User: The target is the phosphohistidine phosphatase SixA from Nocardioides.

Target sequence: MATVDGVSREILLVRHAKAEGYANTDHERALTERGVAEAAEAGRWLAQRGSVPELALVSDAIRARQTWAALAEAAGWALTPTFDNTLYEADSETALDVVRGLDDDVSAVVLVGHNPTMAYLAQVLDAGGSPQLATTGFPTAAVAVFEYDGPWADLGEGAARLVDVHTPPG

Starting nanobody, numbered sequentially rather than by an antibody scheme: QVQLVESGGGLVQSGDSLRLSCTASGRISNIKIMGWYRQAPGKRRELVADISDDGSTKYADSVKGRFTISRDNTKDTVYLQMNSLKPEDTAVYYCNAFILANENMYWGKGTQVTVSS

Here is the predicted structure of the unmutated complex.
């Protein structure tokens, strides 16, 4: 009997890069110069691993949009993101439901969002309870790379396997 | 890095009490929230209780009146007193800490609580 190779889905969880401490509103806080550089570094890391998402869901906050811009340019990605204020406000269950709602034609997605939600979602998805998520704190510009083999609607706690993590140098 | 180390888990009988503790160590500044989550096999990881640095608490409905969370800010330690334990409380209990200064979130390795009937 031939082994049936399922399509492996990829989930990239990204916390926005370092932002200024102030702006007229929190939604408008922009990346620092260091934040832009660290987002670009994460993008180069993604390029070197060969990650290419088919869909990008990005918080509408300025710092997340700017993280996406620097990261995607450095990664060499040409895809157009969806900017979504739901991800700006989302708790971890809401963020998970957004991913569960994806069309099953999508096999790779990147989310760019905020803590605590991104850190919690990464921990919740992780089937192995991986120490590299638990002890790094999921800092700004962190990227967690997961694999998932099921339909998006079935994605749940412990359903994905952490395959790699990037964090900027301290 | 920051490590959260849980202790106090174990095997107990229905109706028993158990006290969990978790201490944060490493490069720590202001820990805004410490808390406990739990995960039973095949179930979602769920919030059990958390406590802010100002003493404000939040509890899952399923544990209200039976569990009490407290913290010692001078030791960066959070406690969960679990009374009137039921078999449905069986889970791995994970310590969690949220750092105000950088919004980083840390987790412990978890400690098993098993409640037999």

Advisor: All structures and binding effects discussed here are computed, and however plausible they seem, none has been measured.

User: What happens with M105S and Y106K, both in the binder's CDR3 loop?

Advisor: This variant is predicted to bind far worse. In the starting design, Met105 rests against the target's Pro116, Ala119 and Tyr120 and forms a backbone hydrogen bond with Gly137, while Tyr106 lies along target residues Thr135 to Gly137. Small, polar serine and flexible, charged lysine probably replace that packing poorly, but the variant has no reliable pose to show it. The starting design remains the incumbent.

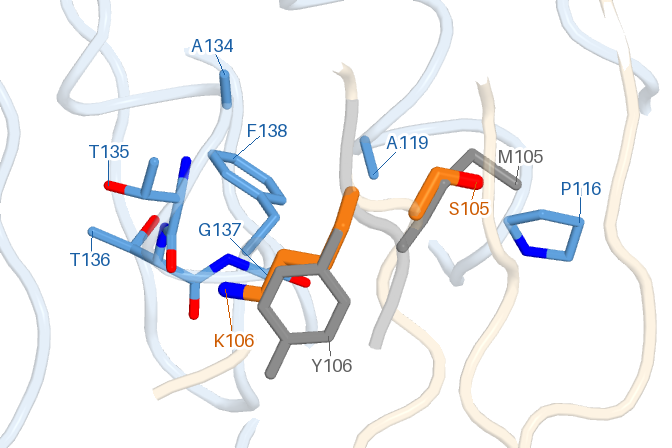
M105S and Y106K overlaid on the earlier pose near target Pro116, Ala119 and Gly137, with old side chains gray, new ones orange and target residues blue. The close-ups each come from a single predicted structure, whose polar contacts are dashed; a bond that most other predictions lack is treated as absent in the text.

User: What about Y106W alone?

Advisor: Predicted binding is again far worse, so the substitution is dropped. Tryptophan stays aromatic, yet the model cannot place the binder with confidence. Its larger ring system may not fit where tyrosine meets the target's Thr135, Thr136 and Gly137.

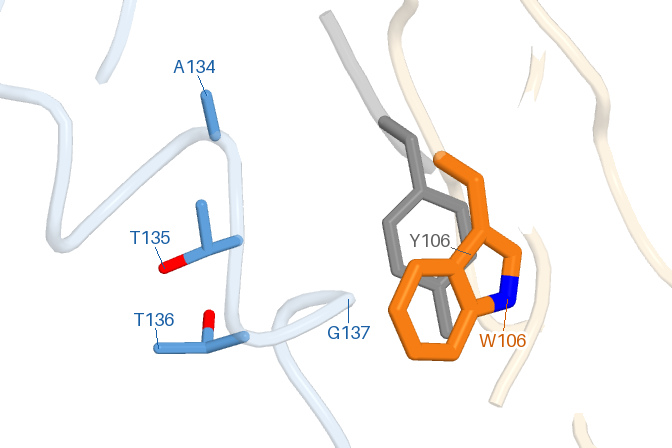
Y106W beside target Thr135, Thr136 and Gly137.

User: How do F98E, N104Q and Y106Q fare together?

Advisor: They are predicted to bind much worse than the incumbent. The binder's Phe98 packs against target Pro116, and its Asn104 hydrogen-bonds to target Arg15 while touching Gly137 and Pro139. The variant lengthens that amide and trades the rings at 98 and 106 for polar chains. No dependable pose results, and the blame cannot be divided.

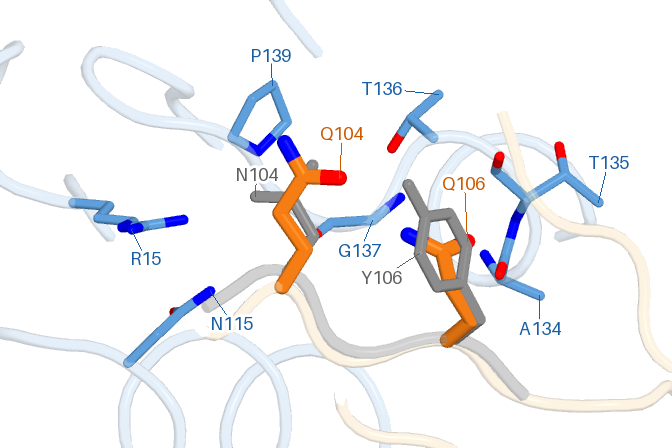
N104Q and Y106Q overlaid on the earlier pose near target Arg15, Thr136 and Gly137.

User: And N102F, N104V and Y106L?

Advisor: The prediction is far worse binding, with no trustworthy arrangement. The binder's Asn102 reaches target Arg15 through its backbone, which phenylalanine could in principle still do. Valine, however, cannot reproduce the side-chain hydrogen bonding of Asn104, and leucine lacks the flat face of Tyr106. Any of these changes might contribute.

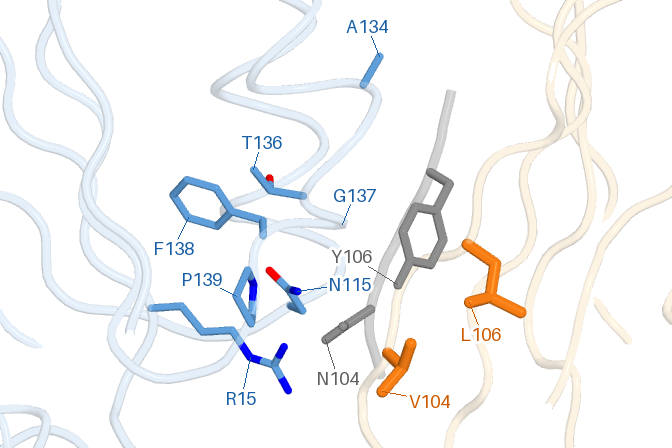
N104V and Y106L near target Arg15, Gly137 and Pro139.

User: What does the combination F98V, E103Q and N104Q do?

Advisor: It too is expected to bind far worse. The binder's Glu103 forms a salt bridge with target Arg15 and a backbone hydrogen bond with Asn115. Glutamine removes the charge, while valine at 98 offers target Pro116 less surface. Those are plausible costs, alongside the longer amide at 104, but the new pose is too uncertain to check.

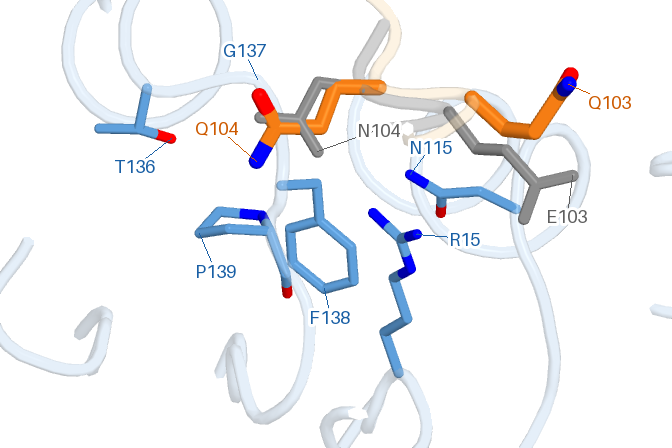
E103Q and N104Q overlaid on the earlier pose near target Arg15 and Asn115.

User: How about N104V with Y106H?

Advisor: The pair is predicted to bind much worse, and the starting design stays. Histidine is a smaller, more polar ring to set against target Thr135 to Gly137, and valine gives up the hydrogen bond to Arg15. No convincing pose emerges to show which matters more.

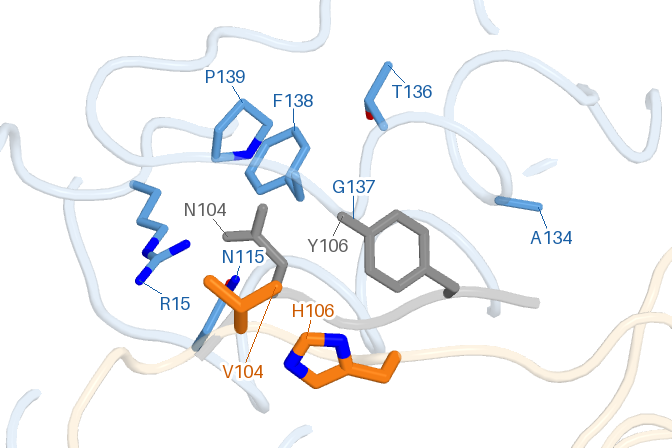
N104V and Y106H near target Arg15, Thr136 and Gly137.

User: What comes of F98Y and I99D, also in CDR3?

Advisor: This variant is predicted to bind better and becomes the incumbent. Where Phe98 packs against target Pro116, Tyr98 only grazes Pro116 and Asn115, and neither isoleucine nor aspartate at 99 makes a lasting target contact. The contacts do not explain the gain, and neither substitution can claim it alone.

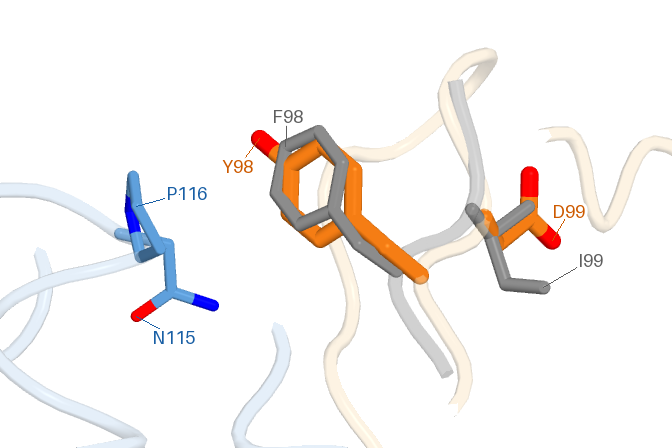
F98Y and I99D with target Asn115 and Pro116.

User: What if L100K and N102S are added to that?

Advisor: Binding is predicted to be far worse, so the incumbent stands. The binder's Leu100 has no persistent contact with the target, and Asn102 bonds to target Arg15 through its backbone. The variant cannot be placed reliably. A change in loop shape is possible, but the contacts offer no clear cause.

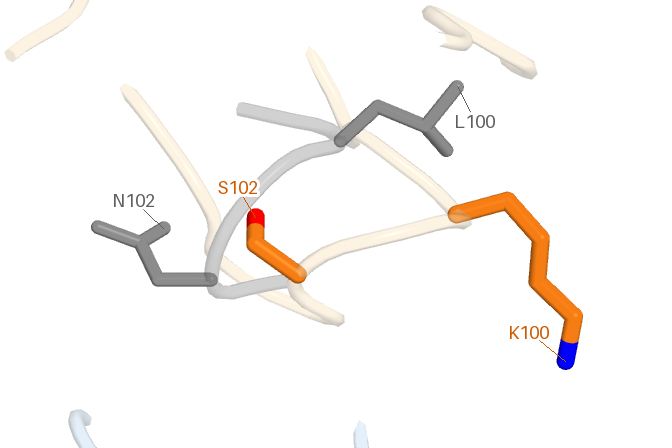
L100K and N102S, with no target residue close enough to draw.

User: And T57I, in CDR2, with N104E?

Advisor: The model predicts far worse binding, and the pair is set aside. The binder's Thr57 makes no regular target contact. Glutamate at 104 could pair with target Arg15, but it also puts a longer, charged chain where asparagine fits against Gly137 and Pro139. Without a credible pose, the cause stays open.

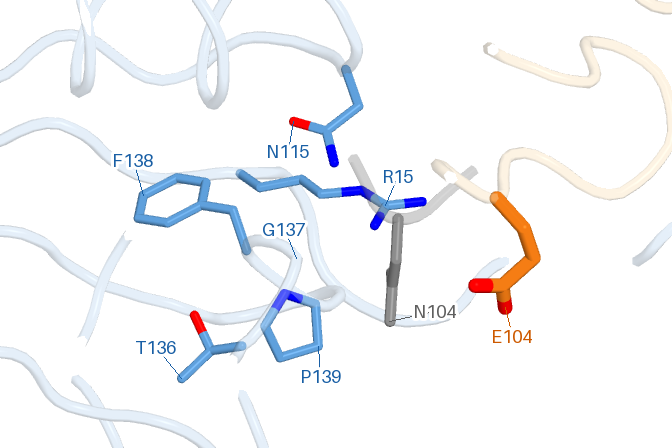
N104E near target Arg15, Gly137 and Pro139.

User: What about N104E with M105V?

Advisor: This pairing is predicted to bind better, making it the new incumbent. Glu104 forms a salt bridge with target Arg15, replacing asparagine's hydrogen bond and its packing against Gly137 and Pro139. Val105 keeps methionine's contacts with target Ala119 and Tyr120 and also reaches Pro116, though the backbone bond to Gly137 goes.

The binder shifts as well. Its Asn96 now hydrogen-bonds to target Tyr120, Tyr98 settles against Asn115, and the backbone of Glu103 bonds to Arg15. In exchange, binder Val2 loses its backbone bond to target Thr135, Tyr37 leaves Tyr120, and Arg44 loses its salt bridge with Glu93. Since the previous variant also carries Glu104, the charge alone is no guarantee. Compact valine may allow a position that suits it.

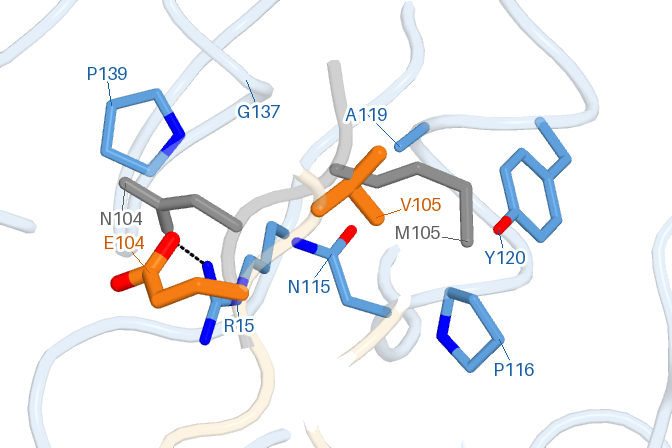
N104E and M105V with target Arg15, Pro116, Ala119 and Tyr120.

User: How does D54G, in CDR2, compare?

Advisor: It is predicted to bind worse, so Asp54 stays. Neither residue holds a contact with the target. Glycine might loosen the loop, but the interface itself gives no explanation.

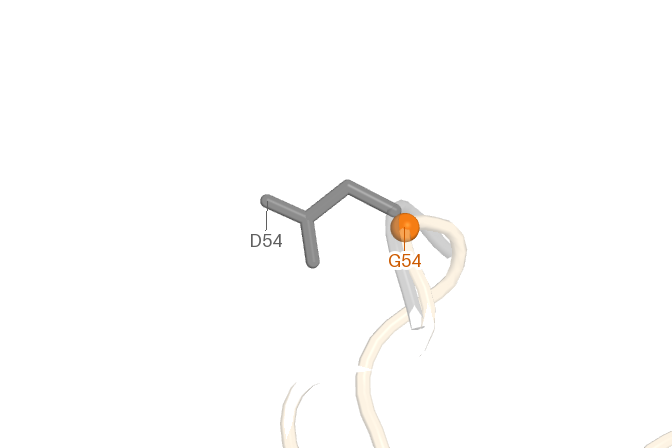
D54G, with no target residue close enough to draw.

User: And T57I on its own?

Advisor: Better binding is predicted, and Ile57 joins the incumbent. Like threonine, it has no steady contact with the target, so any benefit is presumably indirect. Its earlier failure alongside N104E, in a different background, therefore does not mean isoleucine is unsuitable here.

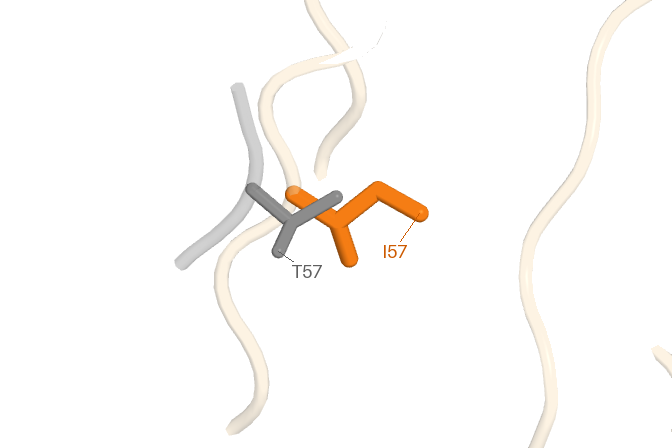
T57I, with no target residue close enough to draw.

User: What happens with I33V, in CDR1, and E104D?

Advisor: The variant is predicted to bind far worse and is not kept. The binder's Ile33 only brushes target Tyr120, while Glu104 forms the salt bridge with Arg15. Aspartate keeps the charge but is one carbon shorter and may not reach as well. That is an inference, since the pose is unresolved and Ile33 changes too.

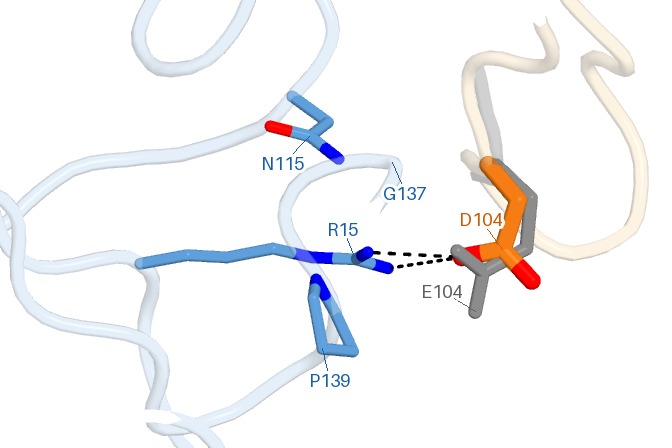
E104D near target Arg15, Asn115 and Pro139.

User: What about N96R and Y98T, in CDR3?

Advisor: Much worse binding is expected. In the incumbent, Asn96 packs against and hydrogen-bonds to target Tyr120. Tyr98 lies on target Asn115 and Pro116 and hydrogen-bonds to the Asn115 backbone. Arginine may be too bulky for the first role and threonine too short for the second, though no firm pose confirms either. Asn96 and Tyr98 stay.

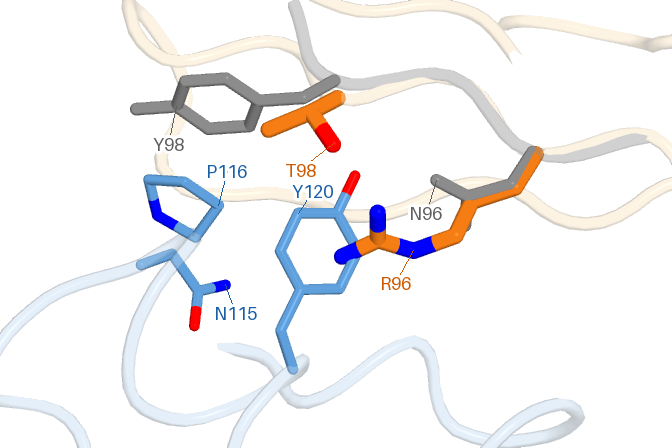
N96R and Y98T overlaid on the earlier pose near target Asn115, Pro116 and Tyr120.

User: And S52T, in CDR2, with L100K and N102S?

Advisor: These are predicted to bind better and are all carried forward. Binder positions 52 and 100 have no sustained target contact before or after, and Ser102, like Asn102, just skims target Arg15. The contacts do not account for the gain. L100K and N102S fare badly in the earlier incumbent, where the backbone at 102 bonds to Arg15. The shifted pose may make them tolerable, or S52T may help.

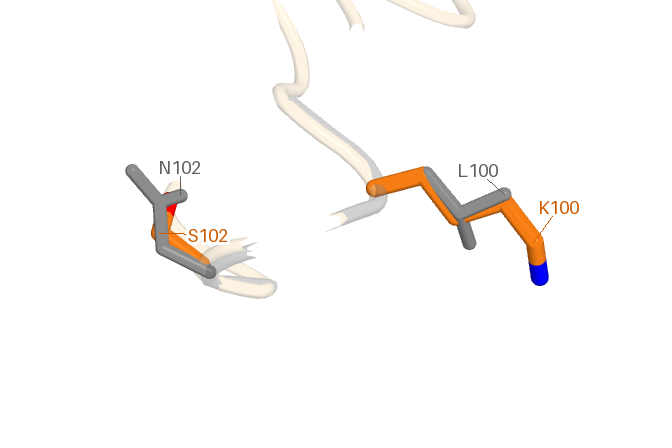
L100K and N102S, with no target residue close enough to draw.

User: Which design is best overall?

Advisor: It is that last variant, which carries S52T, T57I, F98Y, I99D, L100K, N102S, N104E and M105V. It is predicted to bind far better than the start, with a confidently modelled interface.

Final sequence: QVQLVESGGGLVQSGDSLRLSCTASGRISNIKIMGWYRQAPGKRRELVADITDDGSIKYADSVKGRFTISRDNTKDTVYLQMNSLKPEDTAVYYCNAYDKASEEVYWGKGTQVTVSS

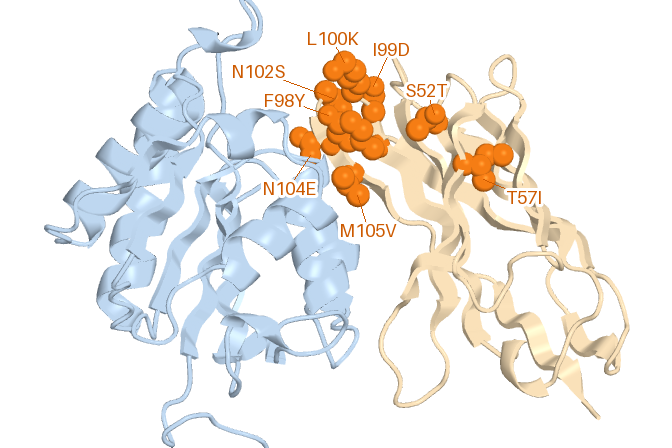
The final complex, with the target pale blue, the binder pale orange and side chains that differ from the start as orange spheres.

User: What does this target want from a binder?

Advisor: The predictions favor acidic CDR3 side chains facing the target's arginines. Glu104 pairs with Arg15, while Glu103 pairs with Arg29, despite the like charge of target Asp26 nearby, and bonds through its backbone to Arg15 and Asn115. The helical patch of target Pro116, Ala119 and Tyr120 suits a compact hydrophobic residue at binder position 105, with valine favored together with Glu104. Beside it, the models favor tyrosine at 98 for packing and hydrogen bonding at Asn115, and a small amide at 96 for Tyr120.

The binder's framework contributes too: Tyr37 rests on target Gln123, Trp107 on Gln123 and Ala134, and Arg44 forms a salt bridge with Glu157.

The predictions argue against replacing binder Tyr106, at least in the starting pose, and against glycine at 54. They also disfavor removing the ring at 98, neutralizing 103, shortening Glu104 or enlarging 96, though those changes appear only in combinations. Because the same substitution can fare differently in another background, each is best judged alongside its neighbors.